Designing a minibinder for an Acinetobacter HxlR-type protein

The target is an HTH hxlR-type domain-containing protein from Acinetobacter, and the sequence used here may be just one domain of it. Its binding site is mostly helical, with hydrophobic side chains lying among polar and charged ones.

The target sequence: MSKNYQKLEDVIGCKWSVSVLLAVATGINRPGMLEKHIDGISTKVLSERLRKLTVYGLLDKHSFAEIPPRTEYTLTLLGKKLISIIQQIHELDANSTDIH

The starting binder, 80 residues long: SEEEEEEEEEEESEYEYLMLKGYFRKLKRMLRRLQRRFERLAKKAESEEDEKEVARIFRQIIALMEEMLRVKKKMMKVAQ

In silico complex, binder last:
């Protein structure tokens, strides 16, 4: 894992935060689907991460009054910006064009 | 002459690269400072007001990372 990618995880302070954001970016927007998509994440950890990412302004929570109730998440503008930054950092590291 | 113009352009590019590198190091130091503040505040956050402050600092960190990325791309372009 690149040095820049590790620092981003440290900044967010949550192991699974980048994984959740990336999954939502690909259209996986329901908690149950996210739990199945992200290997090793528990229901409790996922719920806490979704709450924090919403509070931080990276996700929007959409609640639908159905039976049973349905909840979906989408990236905010800030969330899309963060994902773009992460992807560009990954591309720079993968190309091995180094300033070090 | 064409040769003199090429040498002058190479010197300007090297100077620009060094200036960008210095600026990038400054941004990196600022990022570390903001990261430590974010971690401290996030640990202590108990109220809605606390969480809003943590979110504000987090937005500042994202903006700084965006600027660092822009600078790094420019450094790579100049170095080619």
């Amino acid at each position: 894992m690149s040095k820049n990618y590790q620092k981003l995880e440290d900044v967010i302070g949550c192991k699974w935060s980048v994984s959740v954001l990336l999954a939502v970016a690909t259209g996986i927007n329901r908690p149950g689907m996210l739990e199945k998509h992200i290997d090793g994440i528990s229901t409790k950890v996922l719920s806490e991460r979704l709450r924090k990412l919403t509070v931080y302004g990276l996700l929007d929570k959409h609640s639908f009054a159905e039976i049973p109730p349905r909840t979906e998440y989408t990236l905010t503008l800030l969330g899309k910006k963060l994902i773009s930054i992460i992807q560009q950092i990954h591309e720079l590291d993968a190309n091995s064009t180094d300033i070090h | 002459s064409e040769e003199e113009e090429e040498e002058e352009e190479e010197e300007e590019s090297e100077y620009e690269y060094l200036m960008l590198k210095g600026y990038f190091r400054k941004l990196k130091r600022m990022l570390r400072r903001l990261q430590r503040r974010f971690e401290r505040l996030a640990k202590k956050a108990e109220s809605e007001e606390d969480e809003k402050e943590v979110a504000r600092i987090f937005r500042q960190i994202i903006a700084l990372m965006e600027e660092m990325l822009r600078v790094k791309k420019k450094m790579m372009k100049v170095a080619q």

Every structure and every gain or loss of binding described here comes from computation, and none has been checked by measurement. Each variant is made from the running best and compared with it, and edited positions always belong to the binder.

1. Is the predicted effect of K21L on affinity positive, negative, or null? Essentially null. K21, in the binder's first helix, has no lasting contact with the target, and leucine only grazes target I99. Although binder K72 also settles against target L92, the starting design remains the running best.

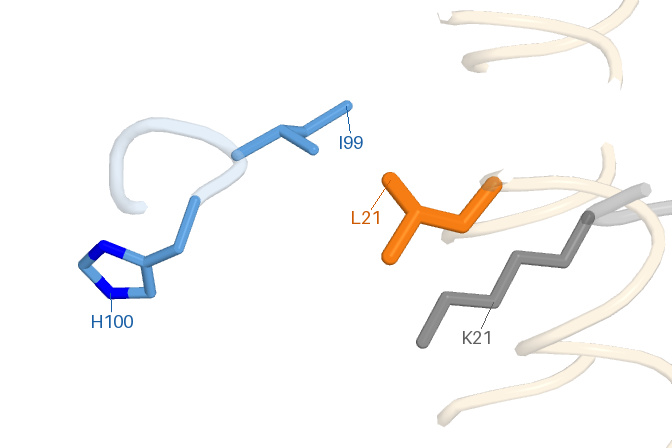
K21L near target I99 and H100, with the old side chain in gray, the new one in orange and target residues in blue. The close-ups each come from a single predicted structure, whose polar contacts are dashed; some don't hold up in repeat predictions, and the text doesn't count them.

2. Will F38P let the binder engage the target more strongly in the model? No, about as strongly, and it is not kept. F38, in the first helix, rests against target V11, I12 and Y56, whereas proline just brushes Y56. Losing an aromatic ring and putting proline in a helix would usually be costly, so the contacts do not explain this tolerance.

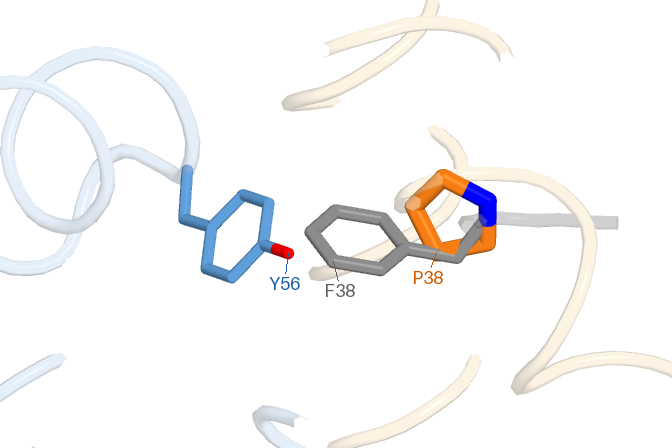
F38P beside target Y56, with the old binder laid onto the new pose.

3. Does E10L/V54I/K72R compromise predicted recognition of the target? No, it improves, and this variant becomes the running best. Position 10, in the first helix, stays out of contact, and position 54, in the second, lies against target Y56 with either side chain. Further along the second helix, K72 only skims target L92, while arginine meets target Y5 and L92, forms a salt bridge with D93 and hydrogen-bonds to S96. Its broad, charged tip plausibly suits these neighbouring polar partners, but the three edits share the credit.

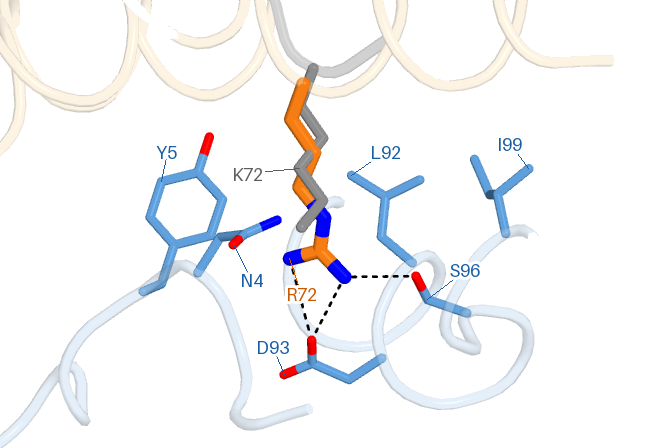
K72R among target N4, Y5, L92, D93, S96 and I99.

4. Relative to the running best, would F24L/L31Y/R72K be expected to raise or lower binding? Lower it, most likely, so the edits are dropped. In the first helix, leucine at 24 gives up phenylalanine's contact with target N4, and tyrosine at 31 gains only a faint touch on target V11. Lysine at 72 keeps target L92 but loses Y5, D93 and S96. This fits a useful role for arginine, without isolating it.

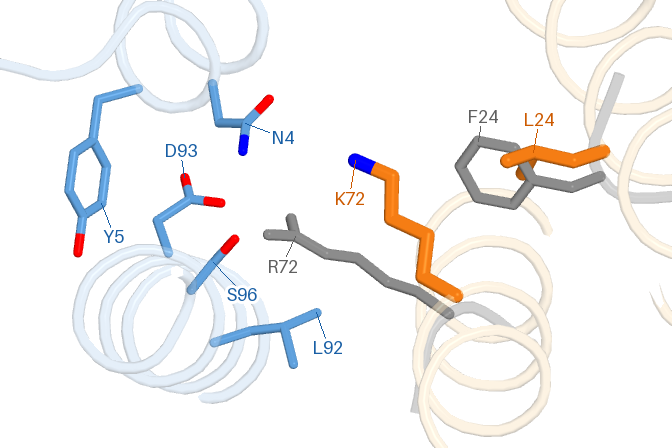
R72K and F24L with target N4, Y5, L92, D93 and S96.

5. Does the I62M variant gain or lose predicted affinity? It loses a great deal and is set aside. I62, in the second helix, nestles against target L78, K81 and L82. With methionine, the binder cannot be placed reliably, so there are no new contacts to read. Perhaps this patch needs a compact, branched side chain more than a long, flexible one.

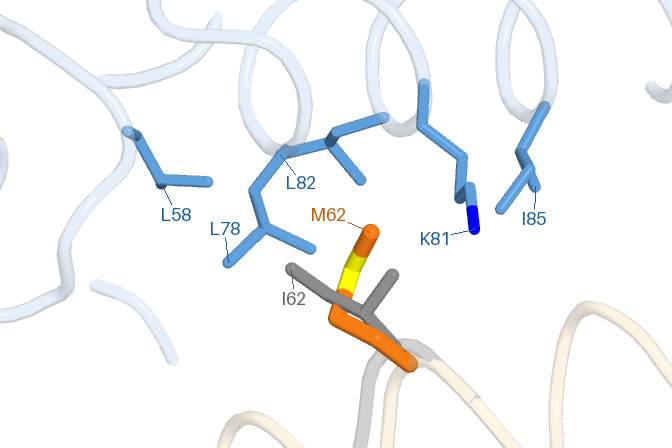
I62M with target L58, L78, K81, L82 and I85.

6. Is the computed effect of E51A/I61V/L69M on affinity positive, negative, or null? Strongly negative, and the running best stands. Before these second-helix edits, binder E51 pairs with the charge of target R51 and touches V55, binder I61 grazes target V11, and binder L69 lies against target Q88 and L92, with a backbone hydrogen bond to Y5. Afterwards no dependable binding arrangement emerges. Alanine cannot make the salt bridge, but altered packing could matter as much.

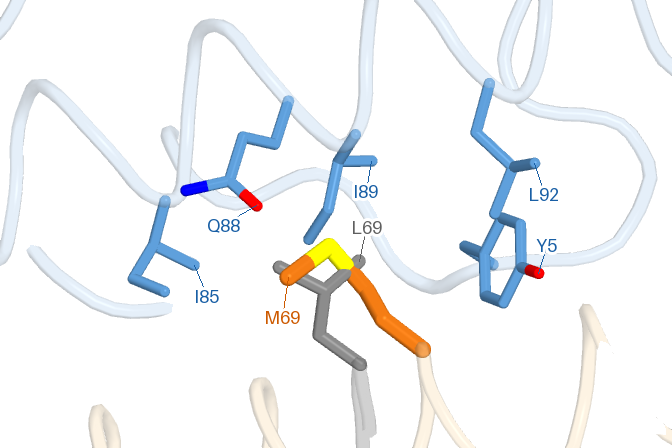
L69M with target Y5, I85, Q88, I89 and L92.

7. Will R70N let the binder engage the target more strongly in the model? Yes, more strongly, and it joins the running best. Neither arginine nor asparagine at this second-helix position holds a contact with the target. Nearby, binder L69 gains packing against target I89, while binder E66 loses its packing against target K81. A small shift of the helix may be responsible, but no direct contact explains the gain.

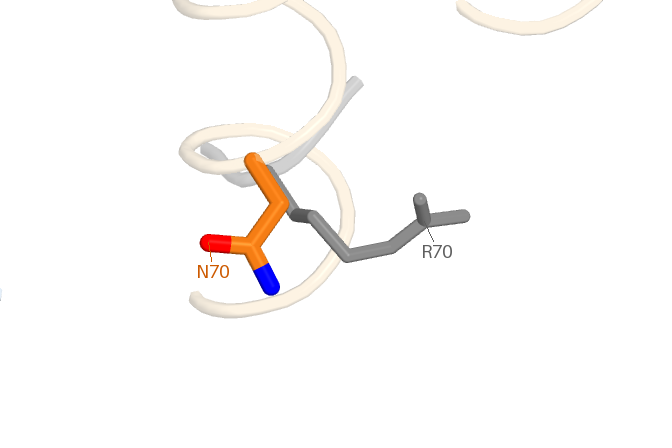
R70N, with no target residue close enough to be drawn.

8. Does M76W compromise predicted recognition of the target? Yes, it does, so methionine stays. M76, near the end of the second helix, rests on target L92. Tryptophan meets target S96 instead, and binder L69 also loses target L92. The bulky ring seems to trade a well-matched hydrophobic partner for a small polar one.

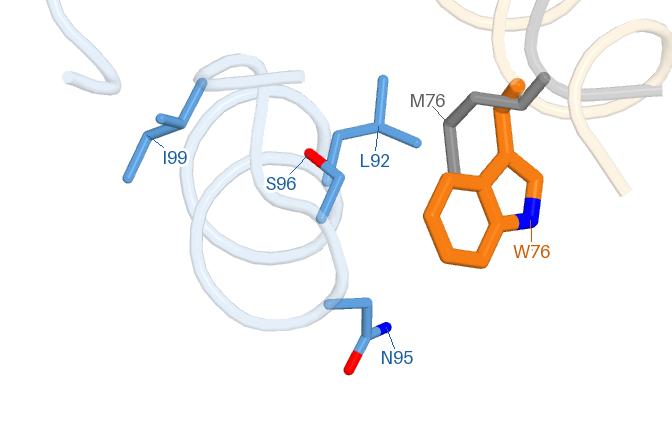
M76W near target L92, N95, S96 and I99.

9. Would I62V be expected to raise or lower binding? Neither; it would likely leave binding about the same, and isoleucine is retained. Valine keeps target L78 and K81 but no longer reaches L82, and binder L69 loses target L92. Valine branches next to the backbone as isoleucine does, which may be why it is tolerated where methionine is not.

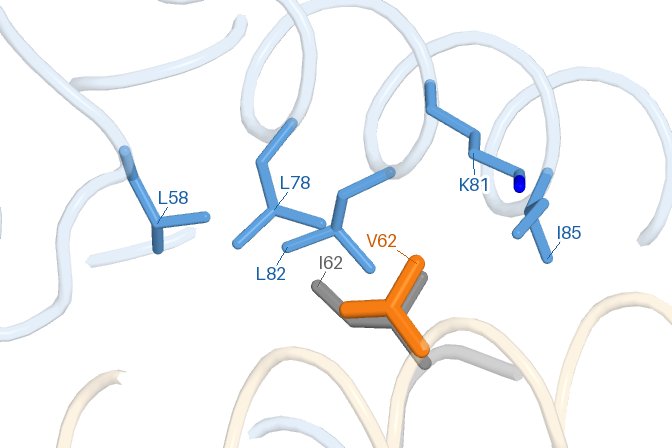
I62V with target L58, L78, K81, L82 and I85.

10. Does the F24W/L69M/R72W variant gain or lose modelled affinity? It loses affinity and is not carried forward. Position 24, out of contact in the current running best, now reaches target N4 and Y5. Methionine at 69 keeps target Q88 but exchanges I89 and L92 for I85, and both it and binder M65 gain backbone hydrogen bonds to target Y5. Tryptophan at 72 lies against target N4, Y5 and L92 but forfeits the salt bridge with D93. The added contacts apparently fail to repay those lost, though no single edit can be blamed.

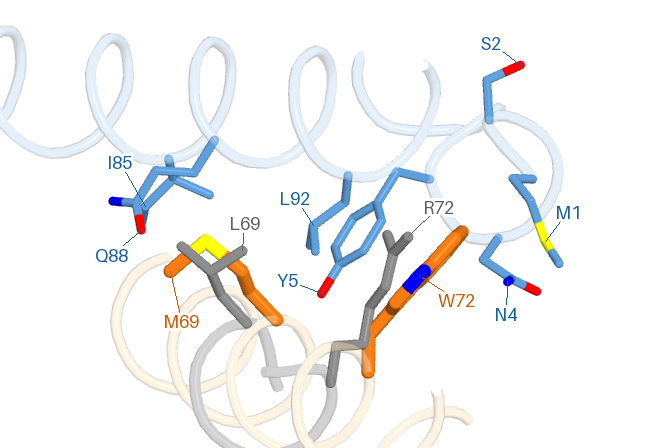
R72W and L69M with target residues including N4, Y5, I85, Q88 and L92.

11. Is the predicted effect of E14A on affinity positive, negative, or null? Null, or close to it, and the edit is left behind. Neither side chain at this first-helix position keeps hold of the target, which probably explains the indifference. A salt bridge appears elsewhere, between binder E51 and target R51, without evident benefit.

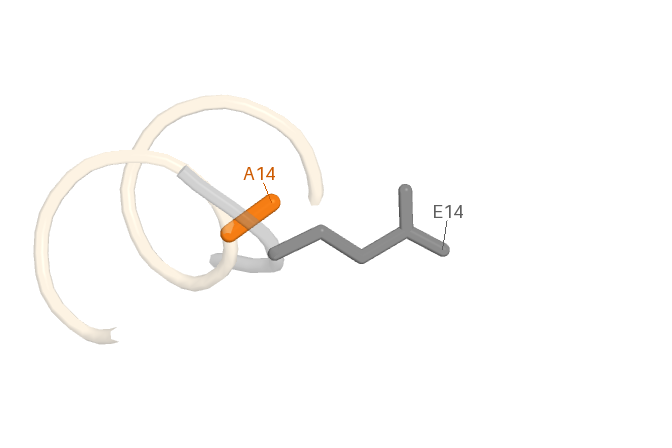
E14A, with no target residue near enough to be shown.

12. Will R32T let the binder engage the target more strongly in the model? No, about as strongly, so R32 stays. This first-helix arginine has no stable partner in the running best, and threonine only brushes target Q6. Binder F24 picks up target N4, and binder Q35 hydrogen-bonds to target Q6, but these additions near the start of the target chain appear to be worth little.

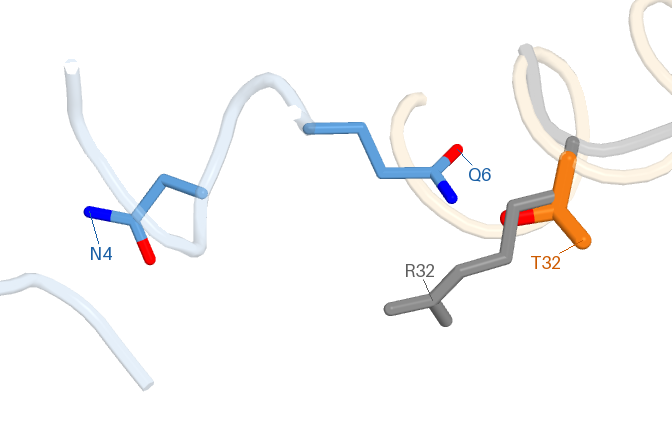
R32T near target N4 and Q6.

13. Does A55L compromise predicted recognition of the target? Yes, severely, and it is discarded. A55, in the second helix, lightly touches target V55 and Y56, while leucine makes glancing contact with target Y56, G57 and L78. Such light contacts do not explain so large a loss. One possibility is that only a small side chain lets the helix sit close here.

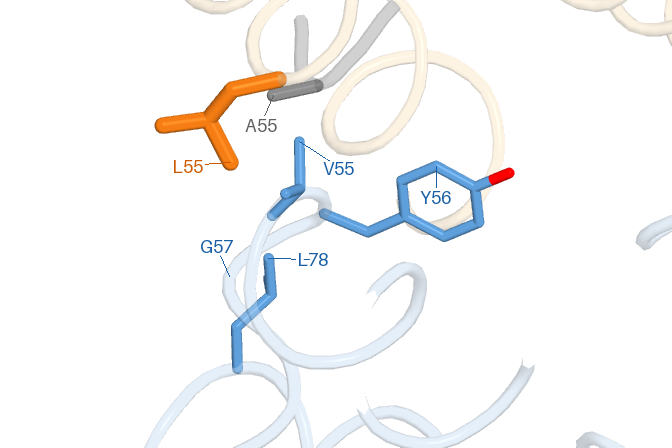
A55L beside target V55, Y56, G57 and L78.

14. Would F24L/L69Q/R72E be expected to raise or lower binding? Lower it sharply, most likely, leaving the running best unchanged. Binder F24 has no regular contact to lose, but binder L69 lies against target Q88, I89 and L92, and binder R72 touches target L92 and pairs with D93. The variant yields no trustworthy placement. Glutamine brings polarity to a largely hydrophobic patch, and glutamate could repel target D93, so either or both may contribute.

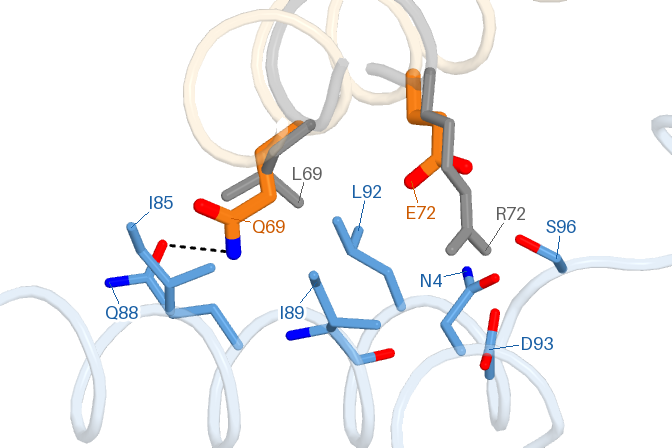
R72E and L69Q with target residues including I85, Q88, I89, L92 and D93.

15. Does the F58M variant gain or lose predicted affinity? It gains affinity and becomes the running best. F58, in the second helix, contacts target I12, L58 and L82, whereas methionine lies against target Y56 and L58. Binder E66 also regains its packing against target K81. A flexible hydrophobic chain may follow this surface better than a rigid ring does.

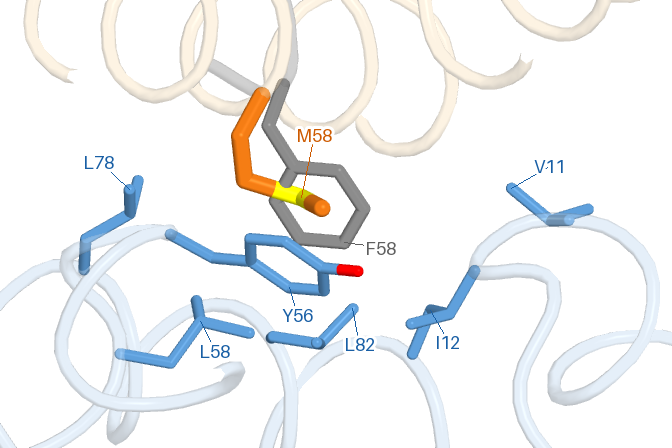
F58M among target V11, I12, Y56, L58, L78 and L82.

16. Is the computed effect of M19R/K26R/E39H on affinity positive, negative, or null? Roughly null, and none of these first-helix edits is kept. Positions 19 and 26 remain out of contact. Glutamate at 39 grazes target D10, and histidine grazes target D10, V11 and G13. Elsewhere, binder R25 loses a hydrogen bond to the backbone of target H100, binder R72 loses one to target S96, and binder E66 stops packing against target K81. Removing a negative charge near target D10 might offset those losses, or all may be minor.

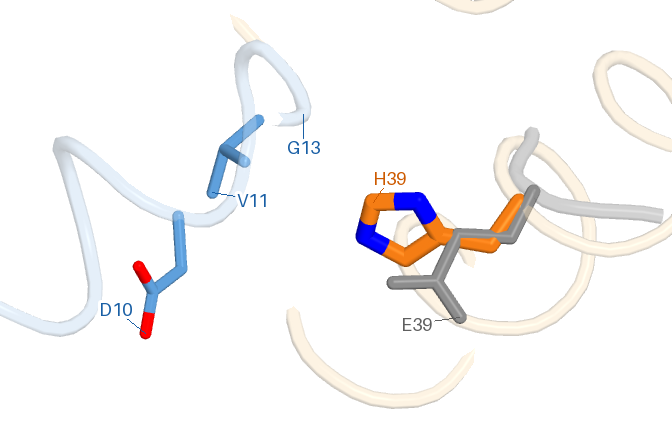
E39H near target D10, V11 and G13.

17. With methionine now at 58, will I62V let the binder engage the target more strongly in the model? No, about as strongly, so isoleucine stays. This time valine preserves the contacts with target L78, K81 and L82, although binder R72 loses its hydrogen bond to target S96. The repeated tolerance supports the idea that compact branching suits this position.

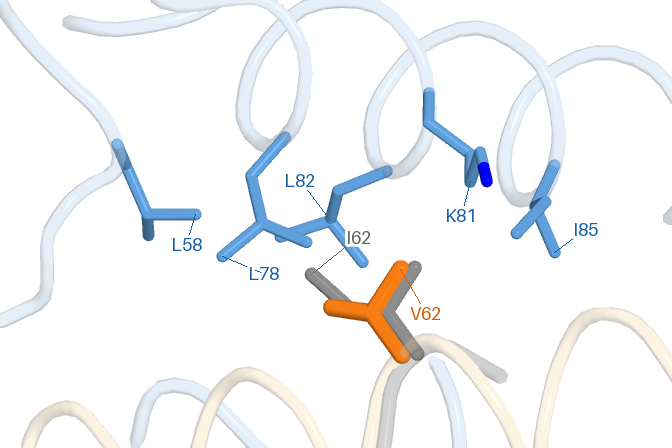
I62V beside target L58, L78, K81, L82 and I85.

The best design overall carries E10L/V54I/F58M/R70N/K72R. It is predicted to bind far better than the starting design, and its interface is modelled with confidence.

Its sequence: SEEEEEEEELEESEYEYLMLKGYFRKLKRMLRRLQRRFERLAKKAESEEDEKEIARIMRQIIALMEEMLNVRKKMMKVAQ

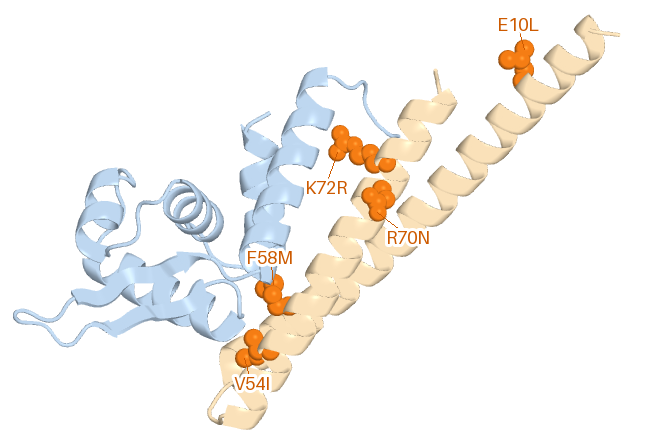
The whole final complex, with the target in pale blue, the binder in pale orange and the side chains that differ from the start as orange spheres.

What, then, does this target want from a binder? The predictions favor a hydrophobic stripe along the second helix: binder I54 against target Y56, flexible M58 against target Y56 and L58, and isoleucine or valine at 62 against target L78, K81 and L82. The stripe continues with binder M65 on target L8, L82 and I85, binder L69 on target I85 and Q88, and binder M76 on target L92. The first helix adds contacts with target V11 and Y56, but edits confined to it make little predicted difference.

Beside the stripe, the favored design has complementary charges, with binder E66 facing target K81 and binder R72 facing target D93, although the evidence for arginine comes only from combined edits. Asparagine is favored over arginine at 70, apparently indirectly. The predictions argue against leucine in place of the small alanine at 55, methionine at 62 and tryptophan at 76, and, less specifically, against the combinations that replace L69 or R72. At this site they favor a side chain whose shape fits its position over one that merely adds hydrophobic bulk.